# Side-chain recognition at the acetolactate synthase small subunit

Target, the small subunit of Campylobacter acetolactate synthase: MKKKVIVLFVDNNPGVLARITLLFAQRGFNISSLTVSETCIENVSRISIVVDAKEEIITQVIKQSSKLVEVHCIHLPDETNMILKDLLLLKLYIKSCDRKKICLLADLYNAKMIDISDDSLILELVASPEIIDEYLEKMQEFEILEQTRTGITAMERGVVNFHCNL

Starting binder, a 72-residue minibinder: SERRRRIRRALRAARFQLRFFTALEARLEAALEQSGGDDPRDEAIRNILRIARAAIRQARRQIRYYQRRLRS

The two are predicted to dock like this:
């Protein structure tokens, strides 16, 4: 089963996020990622949802979501023509013998070292989900104290004509 | 200053995250309470709740960090 990205443009109203995600939960979907951000349009927010579900079930939830007054449009990005990004924060315990290898791996993946203390360091990586997964796999040899991901956001390349009821 | 404007934009973004995910957390907790624990959809709700709580923690850390930097 392939993960699908759904982008929704909605009123800047926190309640709308809850209504949409409950529609997905009521059908038993696994939501792997959920992000929300402001847009350049006043009072319009962008929601990106990554789900692992059959296409026909996704179509049902899209139809239900489109009936909400707060939802202006829903976009399914073309999987072959989109940019996917996620942000990882990774906290590692520092062993002196590991410091050089951690720095080399951070440089290889363009990860930023955003905090260093005597016993720990924090790395930031902004990349595609696949690259972050690969990085985490390589970083398993170190002692990971904490990790968090903001979630996947997606944007289709080029000029995209949205059908919005604005 | 340019530095202060960037910090204020980061604060607005973090407060936006906190507002949206706090509302989501409250609604999901209410949904779990109503189910009584026997609803097969509860696992999907718990997964989303985990996502929301992580976003809230991150947003709170960012607000505290940028508030301190604005004072310096």
């Amino acid at each position: 089963m392939k993960k699908k990205v759904i982008v929704l443009f909605v009123d800047n109203n926190p309640g709308v996020l809850a209504r949409i995600t409950l529609l997905f939960a009521q059908r038993g979907f696994n939501i792997s990622s959920l992000t929300v951000s402001e847009t350049c349009i006043e009072n319009v927010s962008r929601i990106s949802i990554v789900v692992d579900a059959k296409e026909e079930i996704i179509t049902q939830v899209i139809k239900q979501s489109s009936k909400l007054v707060e939802v202006h449009c829903i976009h399914l990005p073309d999987e072959t023509n989109m940019i996917l990004k996620d942000l990882l924060l990774l906290k590692l315990y520092i062993k002196s013998c590991d410091r050089k290898k951690i720095c080399l791996l951070a440089d290889l993946y363009n990860a930023k070292m955003i905090d260093i203390s005597d016993d720990s360091l924090i790395l930031e990586l902004v990349a595609s989900p696949e690259i972050i997964d690969e990085y985490l796999e390589k970083m398993q040899e170190f002692e990971i104290l904490e990790q968090t991901r903001t979630g996947i956001t997606a944007m289709e390349r080029g000029v995209v004509n949205f059908h919005c009821n604005l | 200053s340019e530095r202060r404007r960037r910090i204020r934009r980061a604060l607005r973004a973090a407060r936006f995250q906190l507002r949206f995910f706090t509302a989501l957390e409250a609604r999901l907790e209410a949904a779990l309470e109503q189910s009584g624990g026997d609803d097969p959809r509860d696992e999907a709700i718990r997964n989303i709740l985990r996502i929301a709580r992580a976003a809230i923690r991150q947003a709170r850390r960012q607000i505290r960090y940028y508030q301190r930097r604005l004072r310096s």

The site centred on a target helix bearing Pro14, Leu17, Ala18 and Leu22, and on a neighbouring strand bearing Leu34 and Val36. The binder's first helix presented Phe16, Phe20, Phe21 and Leu24 to this largely nonpolar surface. Its second helix lay across target Ala25 and the loop from Gly28 to Ile31.

All structures and changes in binding described here were computational predictions, unconfirmed by measurement. Each mutant was compared with its parent, the best design up to that point.

## A31V and A44L

A31V and A44L together were predicted to stabilize the complex. In the binder's first helix, Val31 rested on target Leu22, which alanine had only grazed. In the second, Leu44 extended along target Gly28, Phe29 and Asn30. Both larger side chains probably buried more surface, although their contributions could not be separated. This mutant became the parent.

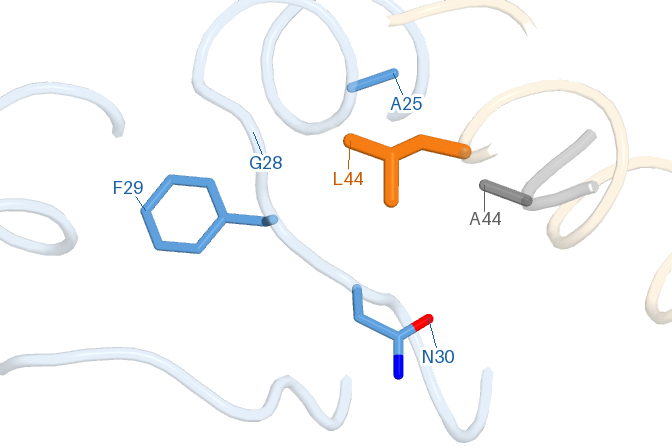
A44L beside target Ala25, Gly28, Phe29 and Asn30, with the old side chain gray, the new one orange and target residues blue. Each close-up shows one of several predicted models, with close polar atoms joined by dashes; only those that persist from model to model count as bonds in the text.

## F20L, R27K, I51T and R61E

The prediction for F20L, R27K, I51T and R61E was strong destabilization, with no reliable binding geometry. Binder Phe20 had covered target Asn12, Asn13, Pro14, Leu17 and Val36, while Ile51 had met target Ile31. Smaller side chains may have left these surfaces poorly covered. The parent was retained.

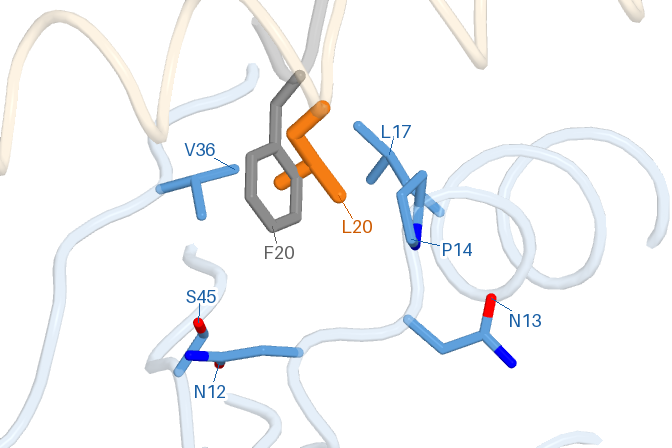
F20L near target Asn12, Pro14, Leu17 and Val36.

## F16Y and R69H

Combining F16Y with R69H was predicted to destabilize the complex. Binder Tyr16 kept the ring's contacts with target Val36, Ser37 and Glu38 and added hydrogen bonds to Asn12 and Ser45. Position 69 had no lasting contact in either form. The new bonds may not have repaid the cost of removing water from the hydroxyl group, and neither substitution was kept.

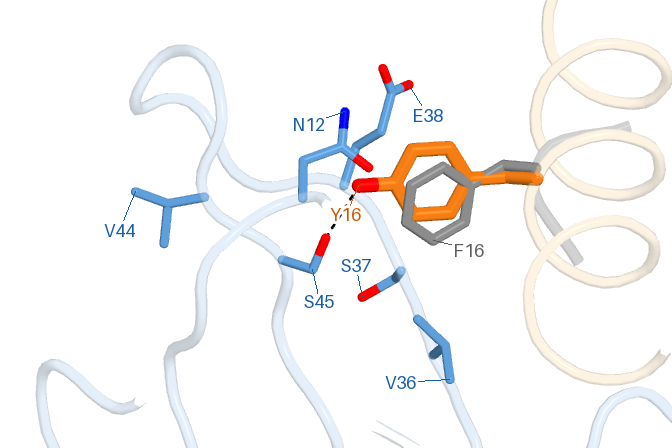
F16Y among target Asn12, Val36, Glu38 and Ser45.

## F16N and Q62Y

F16N with Q62Y was predicted to destabilize the complex severely, leaving its arrangement uncertain. Binder Gln62 had made no persistent contact, so the likelier cause was replacing the Phe16 ring over target Val36 with a short, polar amide. The mutant was discarded.

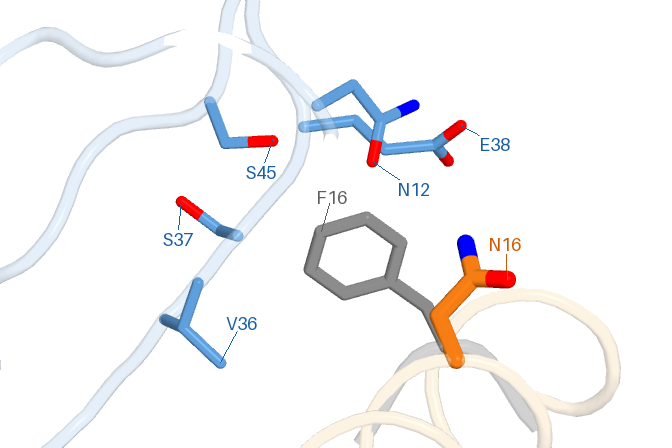
F16N laid onto the parent's pose, near target Val36, Ser37 and Glu38.

## R6Y, R41F, I45V and Q62R

The set R6Y, R41F, I45V and Q62R was predicted to stabilize the complex. Binder Phe41 lay against target Ala25 as well as Gln26, which the arginine had already touched. Farther along the second helix, Arg62 formed a salt bridge with target Glu124, and Gln58 reached target Thr150.

Binder Tyr6 only brushed target Lys112, Val45 loosened its contact with target Leu22, and Gln17 lost a hydrogen bond to the target's Val36 backbone. The added ring contact and ion pair plausibly outweighed these losses. All four substitutions were carried forward.

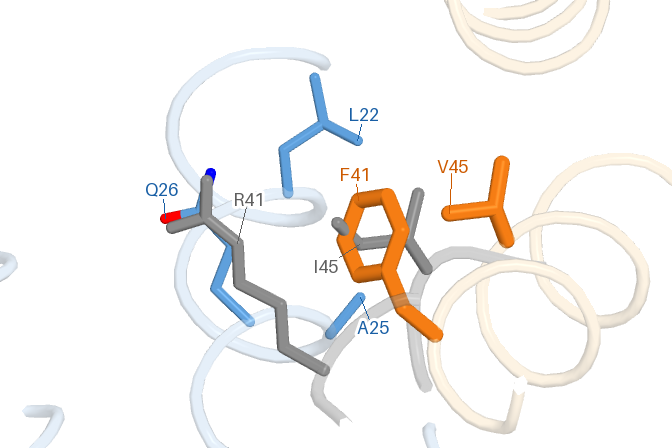
R41F and I45V facing target Leu22, Ala25 and Gln26.

## L28Y, F41H, L44F and V45A

A large destabilization was predicted for L28Y, F41H, L44F and V45A, and the binder could not be placed reliably. The original side chains had lined the target from Leu22 to Asn30. Rings at binder positions 28 and 44 may have crowded this surface, while histidine and alanine offered less nonpolar contact. The parent stood.

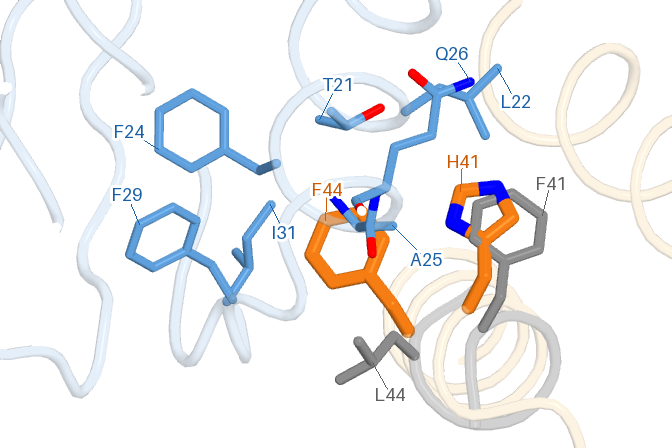
L44F and F41H laid onto the parent's pose, near target Ala25, Gln26 and Phe29.

## R19K and L44G

R19K and L44G were predicted to destabilize the complex. Binder Lys19 still met target Pro14, but Gly44 gave up leucine's hold on the Gly28–Asn30 loop and scarcely reached Ala25. Binder Val31 also left target Leu22, although Phe41 gained contact there. Lost packing and glycine's low helix propensity were the probable costs, and the pair was dropped.

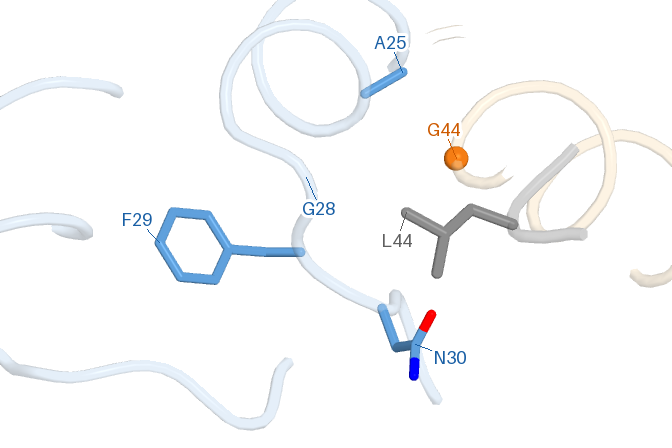
L44G opposite target Ala25, Gly28, Phe29 and Asn30.

## F20E, L44N and Q58N

Destabilization of the complex was predicted for F20E, L44N and Q58N. Binder Glu20 hydrogen-bonded to the backbone of target Gly15, Val16 and Leu17 but lost the ring's packing against Asn12, Asn13 and Pro14. Asn44 similarly exchanged packing for bonds to the backbone of target Ala25 and Phe29. Asn58 bonded to target Thr148 and the Arg149 backbone, leaving Leu89 and Thr150. Hydrogen bonds, for which water competes, apparently made a poor substitute for nonpolar burial. The parent was unchanged.

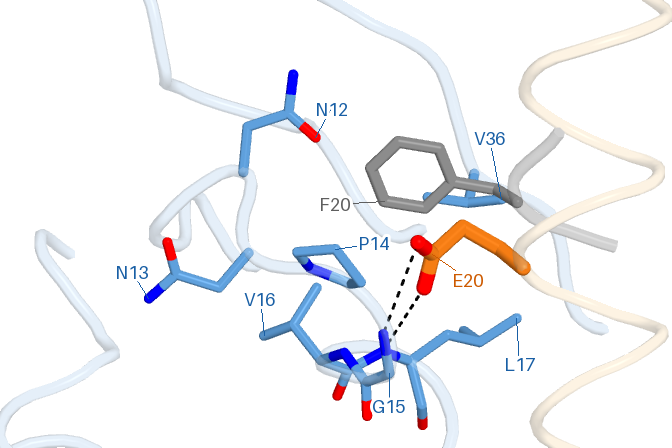
F20E near target Pro14, Gly15, Val16 and Leu17.

## R61Y and Y65R

R61Y with Y65R was predicted to leave the stability of the complex about the same. Binder position 61 traded a salt bridge with target Glu146 for packing on Leu89, and position 65 touched target Ile114 as either residue. This end of the second helix seemed tolerant of different chemistries, but the pair was not adopted.

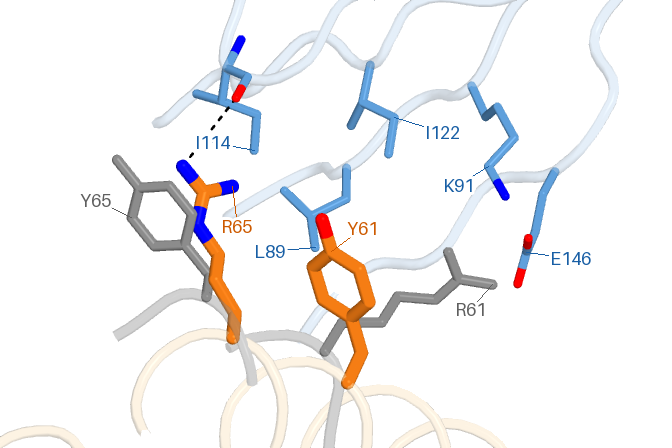
R61Y and Y65R near target Leu89, Ile114 and Glu146.

## L24M, R57H and Q58T

The mutant carrying L24M, R57H and Q58T was predicted to destabilize the complex. Binder Met24 kept target Leu17 and Ala18 and added Thr21 and Leu34, while position 57 stayed out of steady contact. Thr58 hydrogen-bonded to target Thr148 but lost glutamine's contact with Leu89 and its bond to the Thr150 backbone. These mixed changes identified no clear cause, and none was kept.

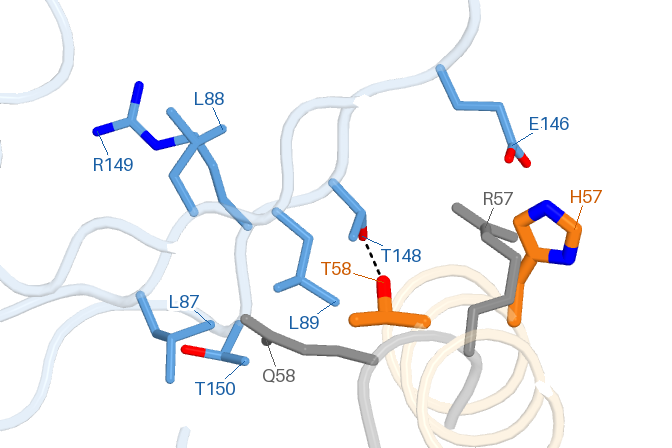
Q58T and R57H near target Leu89, Thr148 and Thr150.

## F41S and R62M

F41S plus R62M was predicted to destabilize the complex greatly. Binder Ser41 touched target Ala25 but no longer Gln26. Met62 could not form the salt bridge with target Glu124 and only skimmed Leu89. In the first helix, Arg19 lost target Pro14, and Phe20 lost target Asn12 and Asn13, suggesting that the binder had shifted. The parent was retained.

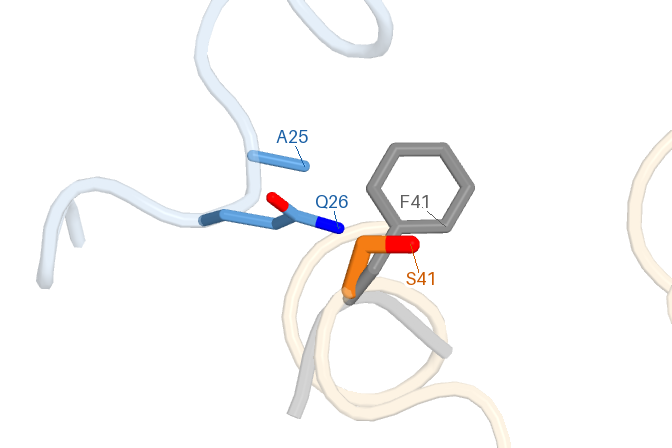
F41S beside target Ala25 and Gln26, with the old binder laid onto the new pose.

## F16Q, F20W, L24I and V45A

For F16Q, F20W, L24I and V45A, the prediction was a sharply destabilized complex with no dependable pose. The substitutions at binder positions 16, 20 and 24 reshaped the face covering target Pro14, Leu17 and Val36. Glutamine removed a ring, tryptophan enlarged another, and isoleucine moved a branch toward the backbone. Any of these could have spoiled the fit, and the set was discarded.

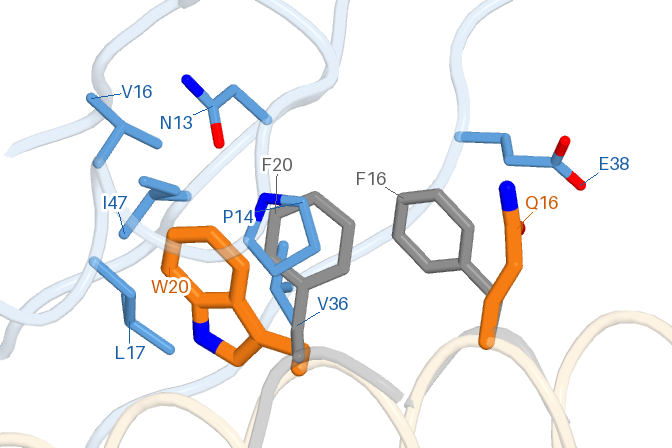
F20W and F16Q laid onto the parent's pose, near target Pro14, Leu17, Val36 and Glu38.

## Q58N, R61S and R69L

Together, Q58N, R61S and R69L were predicted to stabilize the complex. Binder Asn58 stayed against target Thr148 and Thr150 but lost Leu89 and the backbone hydrogen bond. Ser61 gave up the salt bridge with target Glu146, and Leu69 lightly touched target Ile114. The contacts did not explain the gain, though trimming positive charge from an arginine-rich helix may have helped. This mutant became the parent.

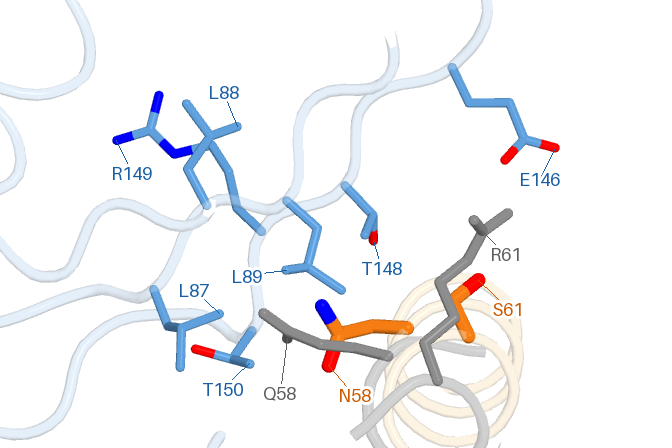
Q58N and R61S near target Leu89, Glu146, Thr148 and Thr150.

## F16E, F21N, I51L and Y66F

F16E, F21N, I51L and Y66F were predicted to destabilize the complex markedly, and no trustworthy pose emerged. Binder Phe21 had covered target Leu17, Leu34 and Val36, a patch ill suited to asparagine. Glu16 may have been repelled by target Glu38, and Phe66 lacked the hydroxyl that had bonded to target Glu124. Leu51 altered the shape presented to target Ile31. None was carried forward.

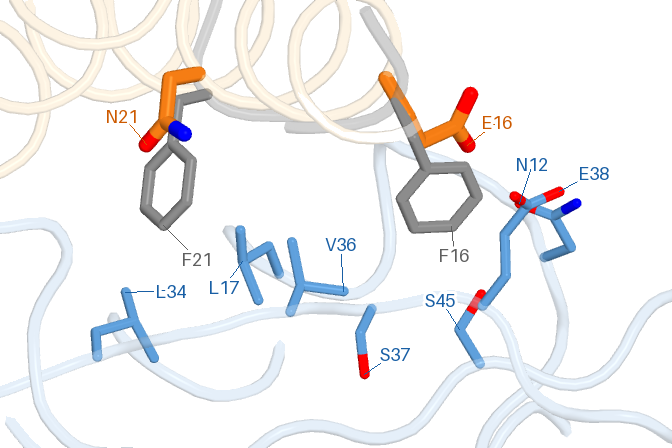
F16E and F21N laid onto the parent's pose, near target Leu17, Leu34, Val36 and Glu38.

## L24M and A54H

Pairing L24M with A54H was predicted to destabilize the complex strongly. Binder Met24 again added target Thr21 and Leu34 to its contacts, and His54, like alanine, only grazed target Thr148. The contacts left the size of the loss unexplained. Both mutants containing Met24 fared worse, perhaps because its flexible chain was costly to immobilize, but it was never tested alone. The parent stood.

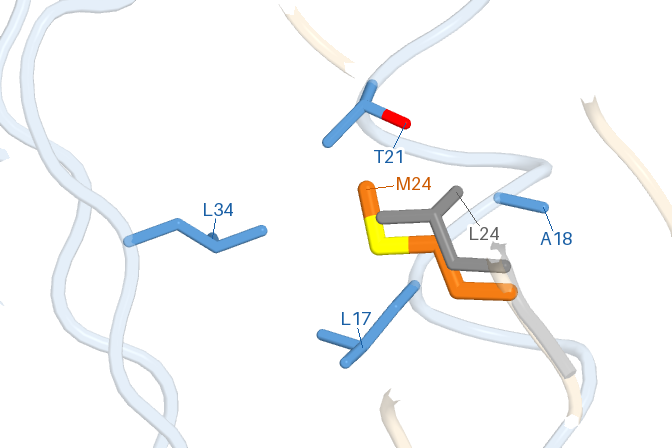
L24M among target Leu17, Ala18, Thr21 and Leu34.

## F20Y, F21Q, R64D and Y66N

Severe destabilization was predicted for F20Y, F21Q, R64D and Y66N, with the binder's placement unresolved. Binder Tyr20 and Gln21 introduced polar groups where phenylalanines had covered target Leu17 and Val36, probably an unfavorable exchange. Asn66 may have been too short to reach target Glu124, while Arg64 had had no regular partner. The mutant was dropped.

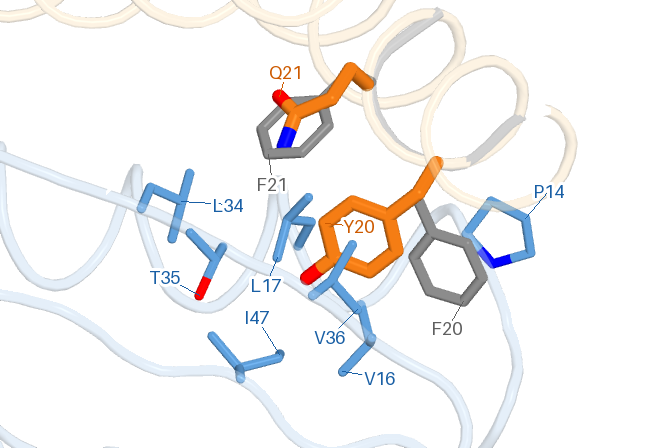
F20Y and F21Q laid onto the parent's pose, near target Pro14, Leu17, Leu34 and Val36.

## F16V, F20V, I48F and R68H

The combination F16V, F20V, I48F and R68H was predicted to destabilize the complex heavily and gave no credible pose. Valines at binder positions 16 and 20 were nonpolar but probably too small to replace the rings around target Val36. Phe48 added bulk against target Thr21 and Ile31, and His68 replaced an arginine that had paired with target Asp115. The parent was kept.

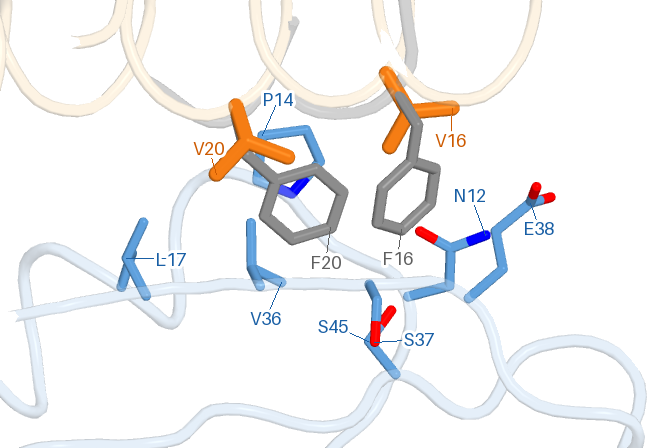
F20V and F16V laid onto the parent's pose, near target Pro14, Leu17, Val36 and Glu38.

## The resulting design

The best design carried R6Y, A31V, R41F, A44L, I45V, Q58N, R61S, Q62R and R69L. It was predicted to form a far more stable complex than the starting binder, with a confidently modelled interface.

Its sequence was: SERRRYIRRALRAARFQLRFFTALEARLEAVLEQSGGDDPFDELVRNILRIARAAIRNARSRIRYYQRLLRS

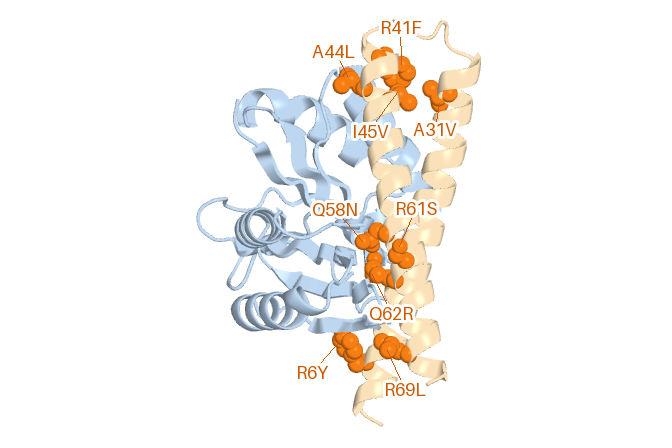
The final complex, with the target pale blue, the binder pale orange and side chains that differ from the start shown as orange spheres.

## What the target wants from a binder

The predictions favored a nonpolar core of binder Phe16, Phe20, Phe21 and Leu24 over target Pro14, Leu17, Ala18, Leu34 and Val36. Every mutant that altered one of these fared worse, though always alongside other substitutions. Beside this core, they favored Val31 on target Leu22, Phe41 on target Ala25 and Gln26, and Leu44 along the target's Gly28–Asn30 loop. Binder Asn47, Ile48 and Ile51 completed the contact around target Ile31.

At the margins, binder Arg12 paired with target Glu38 and Arg68 with Asp115, while Tyr65 and Tyr66 hydrogen-bonded to target Lys91 and Glu124. Binder position 61 tolerated varied side chains, and Arg62 ended up against target Leu89, so not every salt bridge appeared necessary.

The predictions argued against shrinking, enlarging or polarizing the core rings, against glycine, asparagine or phenylalanine at binder position 44, and against exchanging close nonpolar packing for extra hydrogen bonds.